The target is a DUF6894 domain-containing protein from Bradyrhizobium sp.

Target sequence: MPRYFFNVYHDRALIDDEGEELPDKHTAWKEATMTTGQMLQSMDGSFLPGTEWRLEVTDEFANPLYVIHVIAEKPR

Starting nanobody, numbered sequentially along the chain: QVQLVESGGGLVQAGGSLRLSCAASGSTVSDYNMGWYRQAPGKQRELVAVIINGRRKLYADSVEGRSTISSDNAKNTVYLQLSSLKPEDTAVYYCNAQRYNPDSEDGVDNYWGQGTQVTVSS

This is the structural model for those sequences.
């Protein structure tokens, strides 16, 4: 099965050096959204407006497949 | 209710290795996002490694390639293996357990251990 990597960037890079074998890139997308949701829930209000958070999914050859950007803004 | 107890810290020479342990009681580690954080003197606490959703392991870039987080569900224990240690790895290391809990007042269960000191001499 193909191997996918899920790296997270906020204040620092959080690196997935092991990766995960998944059947296809659509399954990797579902895992990316699940991981994003769980990490944002655990921030307990520390994800402040004006900051950015992103998750990058790559294949085993480091080709980027998906990026999830989470940006919080305070409307005027 | 959940208690986390770290162990395995100590004094080690640069280039050495340590395995930190976090024994949990009061709940099952597989129900939580389990993480290791560290705080060096005069610095902010920083994430070192985390297991998300019971399987996805992420590492801070400062320890990538030199650390491995793992769990032993039978012992209800999470480990952090540190290798190729550097003086800059000197810090108190804390175990953390977090999970979403819509029934809790804050929506999140969040527990910390008391920490274990790691000192790396040159």

All structures and binding outcomes were computational predictions, and none was measured.

## Variant 1: N33R and Y59D

The changes N33R and Y59D sharply decreased predicted affinity relative to the starting nanobody, which served as the template. In CDR2, Tyr59 had rested against target Asp17 and formed a backbone hydrogen bond with Ile15, whereas Asn33 in CDR1 only grazed Gln38 and Ser42. The variant had no reliable binding mode. Aspartate may have been repelled by Asp17, although the bulky arginine could also have interfered.

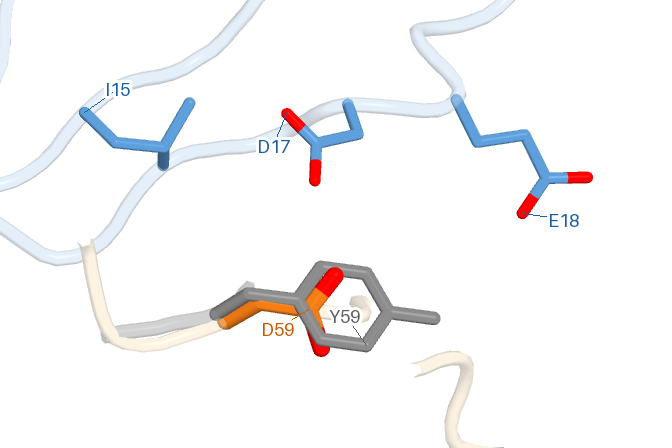
Y59D is shown near target Ile15, Asp17 and Glu18, with the old side chain in gray, the new one in orange and target residues in blue. Throughout, dashed lines are the polar contacts of just the one model drawn; some don't hold up in repeat predictions, and the text doesn't count them.

## Variant 2: R56Y and Y59V

Combining R56Y with Y59V was expected to reduce affinity greatly, and the complex could not be modelled with confidence. Arg56 in CDR2 had formed salt bridges with target Glu20 and Glu31, hydrogen-bonded to Thr35, and lain against Phe6 and Thr35. Tyrosine lacks the charge for those bridges, a plausible cause, though the shorter Val59 may also have mattered.

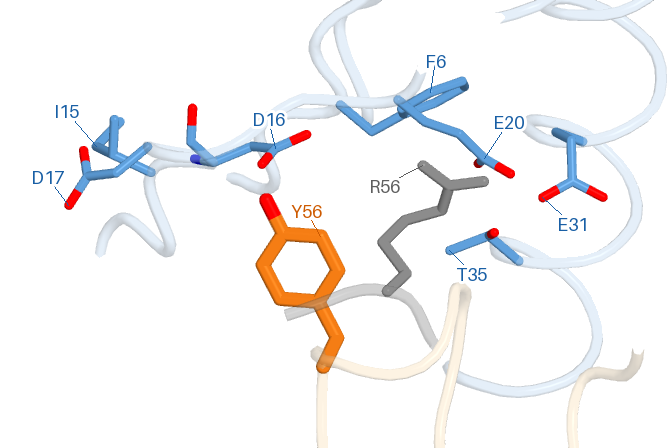
R56Y is shown with target Phe6, Glu20, Glu31 and Thr35.

## Variant 3: V50I and Q98K

Predicted affinity increased with V50I and Q98K. Position 50 in CDR2 had no persistent target contact with either side chain. In CDR3, Gln98 had touched target Ser42, and Lys98 also reached Asp44. A long, positive side chain plausibly suited this acidic neighbor, although an indirect effect of Ile50 could not be excluded. The variant became the template.

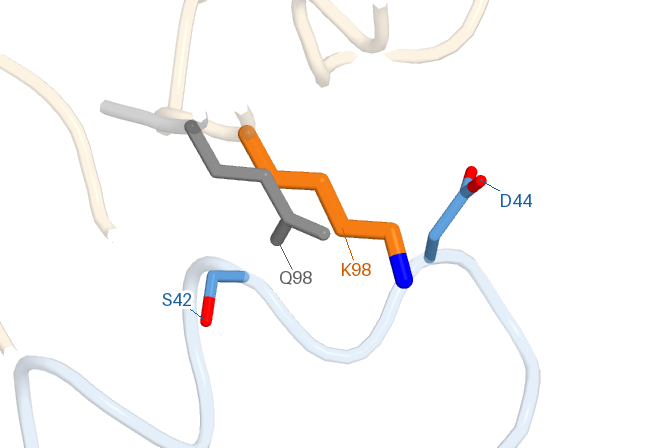
Q98K is shown beside target Ser42 and Asp44.

## Variant 4: N33D and K98Y

With N33D and K98Y, predicted affinity decreased. In the current template, Asn33 hydrogen-bonded to target Ser42 and the backbone of Gln38, but Asp33, whose carboxylate cannot donate a hydrogen bond, made no lasting contact. Tyr98 lay against target Gln41 and Ser42 and bonded to the Gln41 backbone, yet no longer reached Asp44. Both changes also made the binder more negative, probably a disadvantage against this acidic surface.

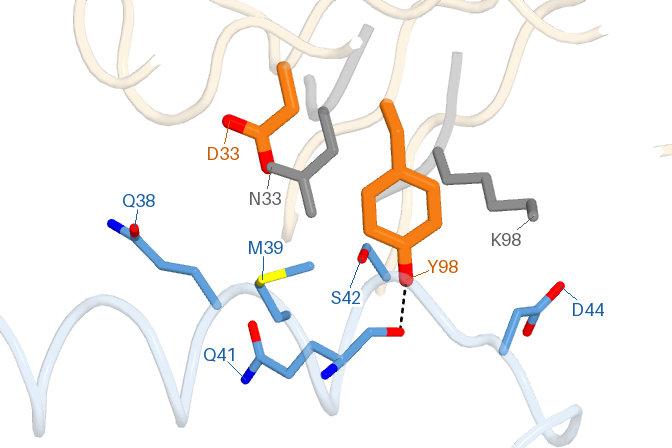
K98Y and N33D are shown with target Gln38, Gln41, Ser42 and Asp44.

## Variant 5: R56Y and L58I

R56Y together with L58I caused a large decrease in predicted affinity, leaving no dependable model of the complex. Leu58 in CDR2 had nestled among target Val8, Leu14, Asp16 and Met39, a largely hydrophobic patch. Isoleucine branches closer to the backbone and may have fitted poorly, but losing the Arg56 salt bridges was an equally available explanation.

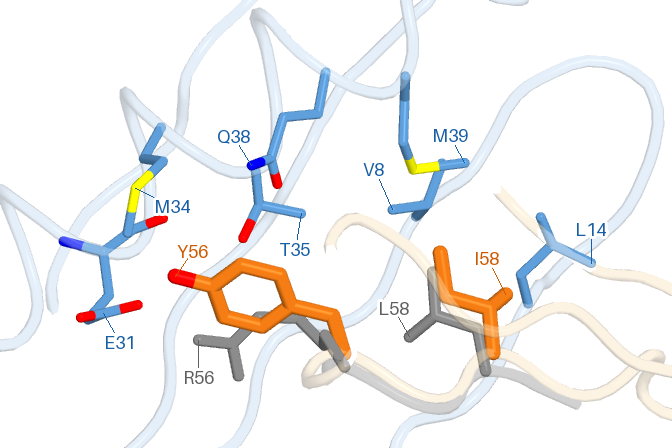
R56Y and L58I are overlaid on the template's pose near target Val8, Leu14, Glu31, Thr35 and Met39.

## Variant 6: R56E and L58I

The pairing of R56E and L58I was expected to reduce affinity severely. No trustworthy binding mode emerged. Glutamate would put a negative charge where Arg56 had bridged target Glu20 and Glu31, probably turning attraction into repulsion. The cost of Ile58 itself remained unknown.

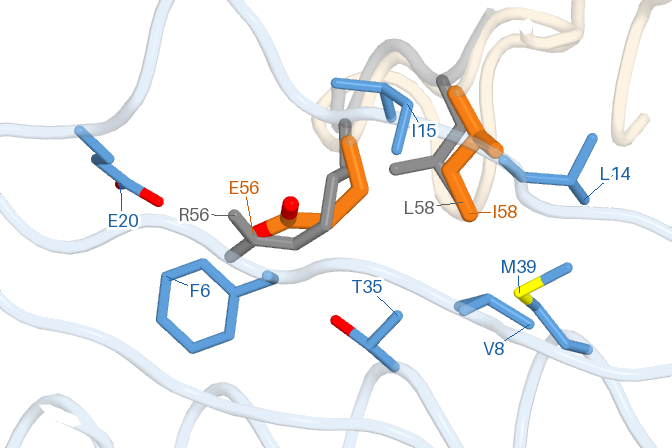
L58I and R56E are overlaid on the template's pose near target Phe6, Val8, Leu14, Glu20 and Met39.

## Variant 7: R55K and Y59K

The CDR2 changes R55K and Y59K were expected to enhance affinity. Lys55 preserved the arginine's salt bridges with target Glu20 and Glu31. Lys59 kept the backbone bond to Ile15 and the contact with Asp17, while adding salt bridges to Asp17 and Glu18 in the target's acidic loop. An unfavorable approach of binder Glu64 to Asp17 also disappeared. The new bridges were the likeliest source of the gain, and both changes entered the template.

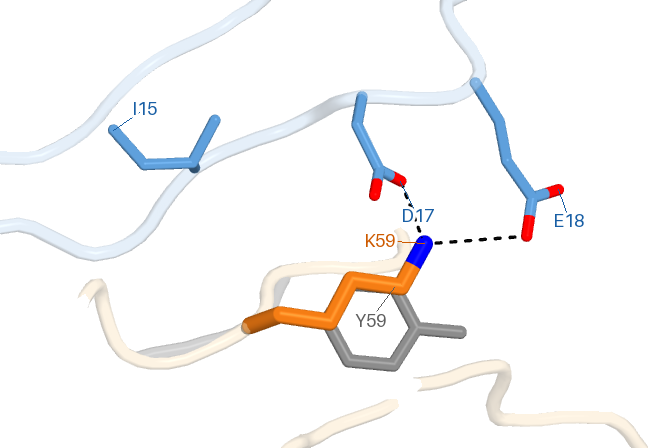
Y59K is shown with target Ile15, Asp17 and Glu18.

## Variant 8: R56K and K57H

Introducing R56K and K57H decreased predicted affinity. Lys56 still bridged target Glu20 and Glu31 but lost the hydrogen bond to Thr35. His57, largely uncharged at neutral pH, merely touched Glu18, with which Lys57 had formed a salt bridge. Binder Leu58 also drew away from target Val8 and Leu14. New hydrogen bonds from binder Tyr37 and Lys98 to the target's Ser42 backbone apparently did not compensate.

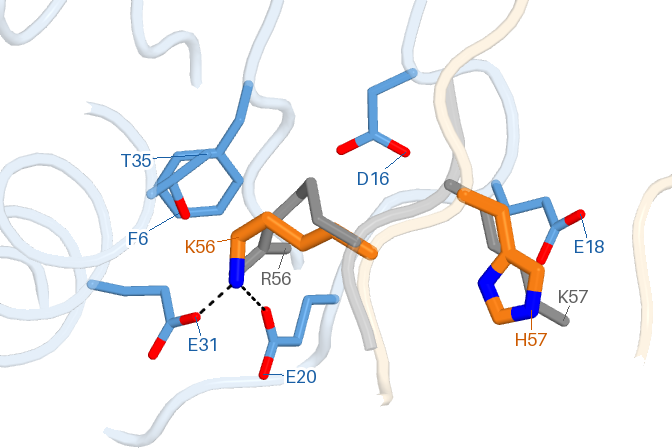
R56K and K57H are shown with target Glu18, Glu20, Glu31 and Thr35.

## Variant 9: N33S and I52L

N33S and I52L increased predicted affinity. Ser33 only brushed target Ser42, giving up the asparagine's hydrogen bond, and Leu52 in CDR2 met the same helical residues as isoleucine, Gln38 and Met39. The gains appeared elsewhere: Arg56 added a salt bridge to target Asp16, and Lys98 settled against Ser42 and bonded to its backbone, although Leu58 lost touch with Val8. A subtle reseating of the binder may have been responsible. Both changes were carried forward.

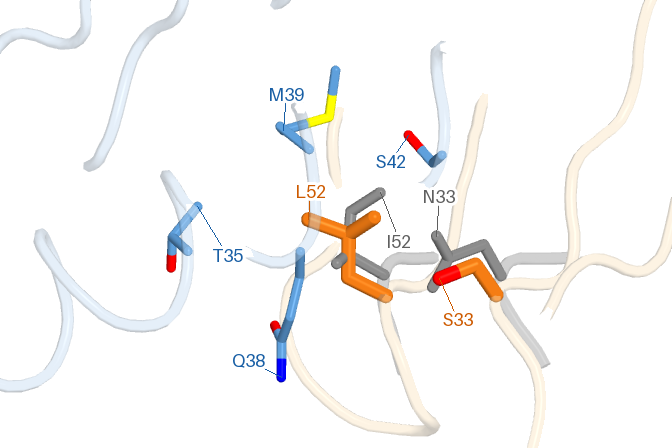
I52L and N33S are shown with target Gln38, Met39 and Ser42.

## Variant 10: L52I and V108L

Predicted affinity decreased when the reversion L52I was combined with V108L. In CDR3, Leu108 pressed against target Asp44, which valine had scarcely reached, but a nonpolar group offers little to a carboxylate. Ile52 still touched target Gln38 and Met39. Binder Leu58 regained Val8, while Arg56 lost its bridge to Asp16. That bridge thus came and went with Leu52, suggesting, without isolating, a benefit from leucine.

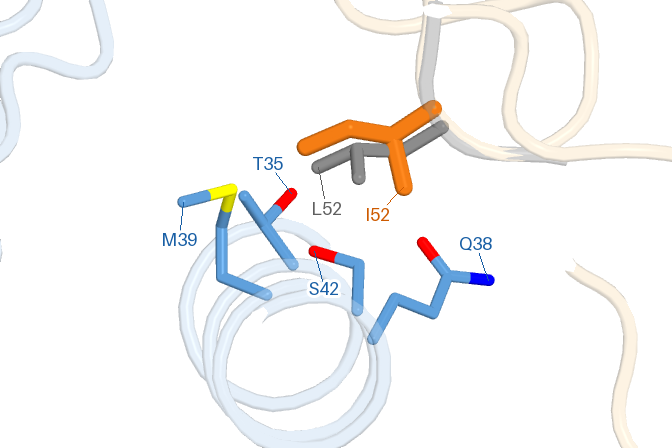
L52I is shown beside target Thr35, Gln38 and Met39.

## Variant 11: L52I and R56G

A steep decrease in predicted affinity followed L52I and R56G, and the binder could not be placed reliably. Glycine removed the entire side chain that had engaged target Phe6, Asp16, Glu20, Glu31 and Thr35. Since Ile52 had been compatible with well-defined complexes, the loss of Arg56 was probably the main cause.

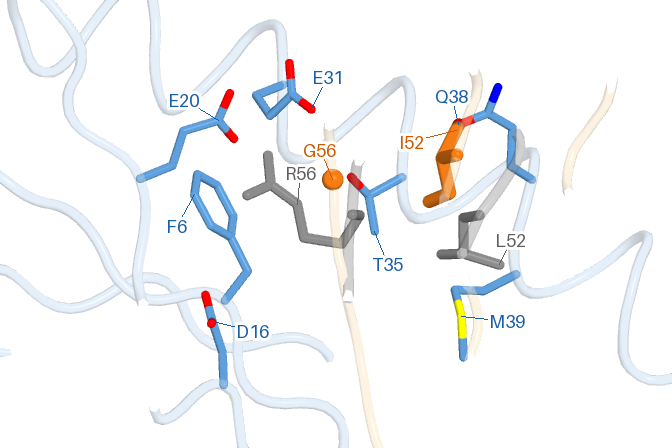
R56G and L52I are shown with target Phe6, Asp16, Glu20, Glu31, Gln38 and Met39.

## Variant 12: R56K and L58F

R56K with L58F was expected to reduce affinity substantially. Phe58 kept the leucine's contacts and extended to target Phe6, Val8 and Thr35. However, Lys56 lacked the arginine's bridge to Asp16 and hydrogen bond to Thr35. Binder Lys55 also lost its bridge to Glu31, and Asn53 its contact with Gln38. The larger ring may have displaced CDR2, so that broader packing came at the expense of polar interactions.

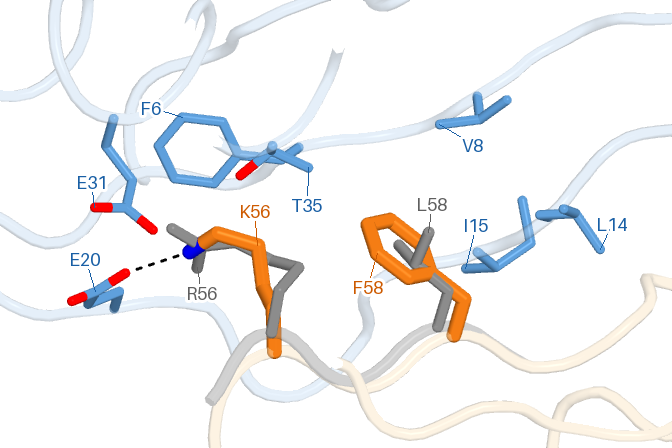
L58F and R56K are shown with target Phe6, Val8, Leu14, Glu20, Glu31 and Thr35.

## Variant 13: L52R and L58Y

The changes L52R and L58Y decreased predicted affinity markedly and yielded no credible complex. Both leucines had touched target Met39, with Leu52 also against Gln38 and Leu58 against Leu14 and Asp16. Larger, more polar side chains probably fitted this patch poorly. Even with Arg56 intact, extra positive charge did not rescue the variant.

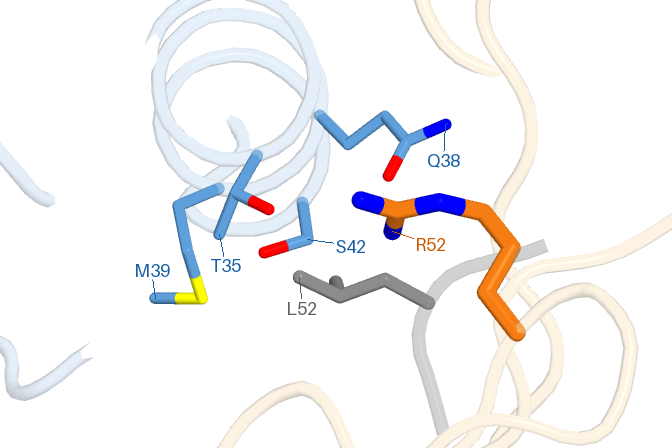
L52R is overlaid on the template's pose near target Thr35, Gln38 and Met39.

## Variant 14: R56N and R99T

For R56N and R99T, the decrease in predicted affinity was large, and the binding mode was uncertain. Arg99 in CDR3 had made no consistent target contact, though it could have supported the loop or the overall charge. More probably, the short, neutral Asn56 could not replace the bridges to target Asp16, Glu20 and Glu31.

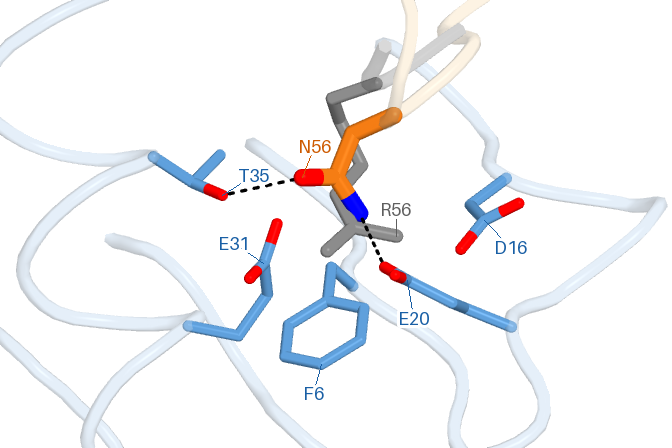
R56N is shown with target Asp16, Glu20, Glu31 and Thr35.

## Variant 15: R56E and K98R

Together, R56E and K98R were expected to reduce affinity drastically. Again, no reliable complex was obtained. Arg98 conserved the charge of the lysine that had contacted target Ser42 and Asp44, whereas Glu56 reversed the charge facing Asp16, Glu20 and Glu31. Repulsion there was the likelier cause, so little could be concluded about Arg98.

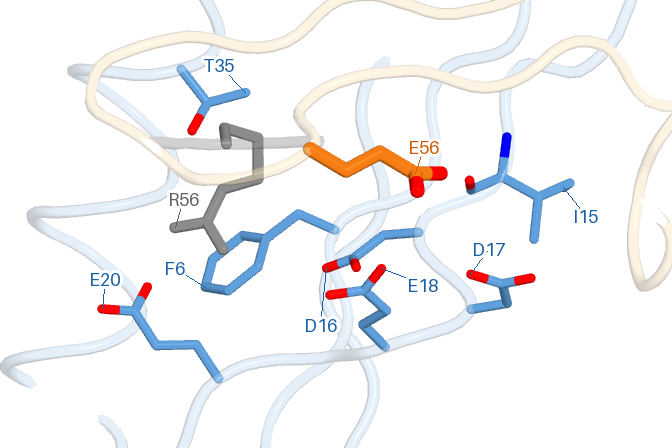
R56E is overlaid on the template's pose near target Phe6, Asp16, Glu20 and Thr35.

## Variant 16: E105G and G107P

Predicted affinity increased with the CDR3 changes E105G and G107P. Neither position held a stable target contact before or after, so direct interactions did not explain the result. Nearby, binder Val108 came to rest against target Asp44. Proline may have restrained the loop, and removing glutamate may have eased repulsion from the acidic target. This variant became the template.

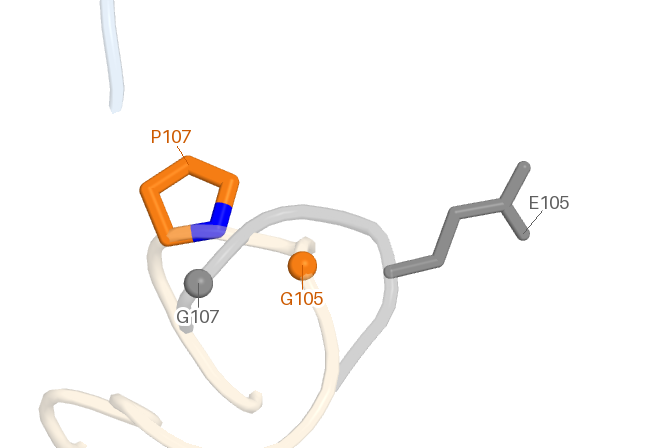
E105G and G107P are shown, with no target residue close enough to be drawn.

## Variant 17: L58N and K59L

L58N and K59L produced a large decrease in predicted affinity, with no well-defined binding mode. Asparagine put a polar amide where Leu58 had met target Val8, Leu14 and Met39, and leucine could not maintain the salt bridges from Lys59 to Asp17 and Glu18. Each position probably received chemistry unsuited to its neighbors. The template was retained.

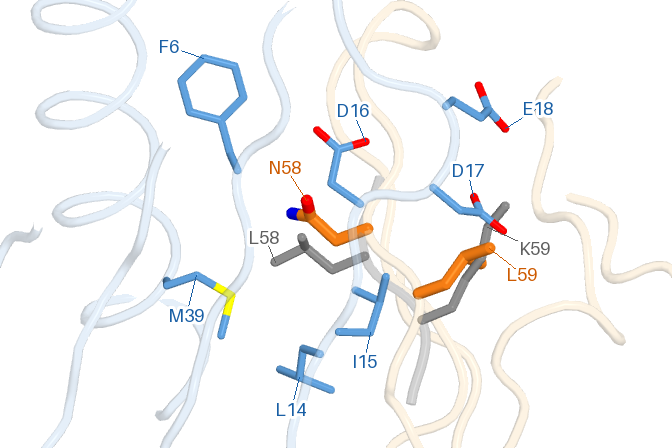
L58N and K59L are overlaid on the template's pose near target Leu14, Asp17, Glu18 and Met39.

## The final design

Variant 16 was the best overall, with a confidently modelled interface and much higher predicted affinity than the starting nanobody. It carried N33S, V50I, I52L, R55K, Y59K, Q98K, E105G and G107P.

Final sequence: QVQLVESGGGLVQAGGSLRLSCAASGSTVSDYSMGWYRQAPGKQRELVAIILNGKRKLKADSVEGRSTISSDNAKNTVYLQLSSLKPEDTAVYYCNAKRYNPDSGDPVDNYWGQGTQVTVSS

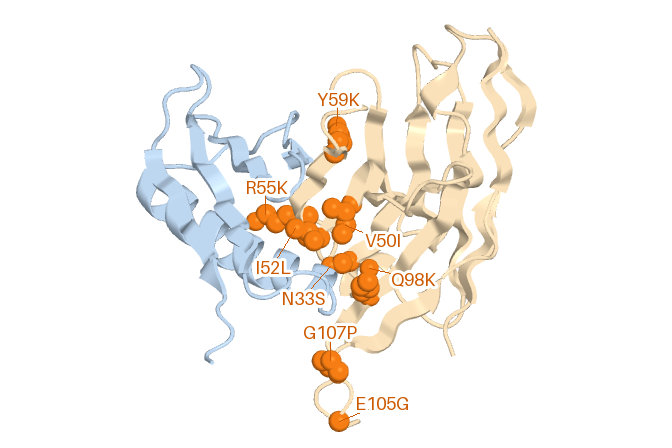
The final complex is shown with the target in pale blue, the binder in pale orange and side chains that differ from the start as orange spheres.

The predictions favored a CDR2 with positive side chains facing the target's acidic residues. Arg56 appeared central, combining salt bridges to Asp16, Glu20 and Glu31 with a hydrogen bond to Thr35 and packing against Phe6. Every variant that replaced it fared worse, even with lysine. Lysines at binder positions 55, 57 and 59 extended the network across target Glu20, Glu31, Glu18 and Asp17.

Beside these charges, the models favored leucines at binder positions 52 and 58, against target Met39 and the Val8 and Leu14 patch. Backbone bonds from binder Lys59 and Asp61 to target Ile15 and Ala13, and a salt bridge from framework Glu46 to target Arg12, were retained throughout the successive templates. Near target Ser42 and Asp44, the favored design had a small Ser33, a positive Lys98 and a hydrogen bond from Asn110.

Because changes were made in pairs, individual contributions remained inferences. Taken together, the predictions argued against acidic or neutral replacements for the basic CDR2 residues, against bulky or polar groups at positions 52 and 58, and against gaining packing at the cost of salt bridges.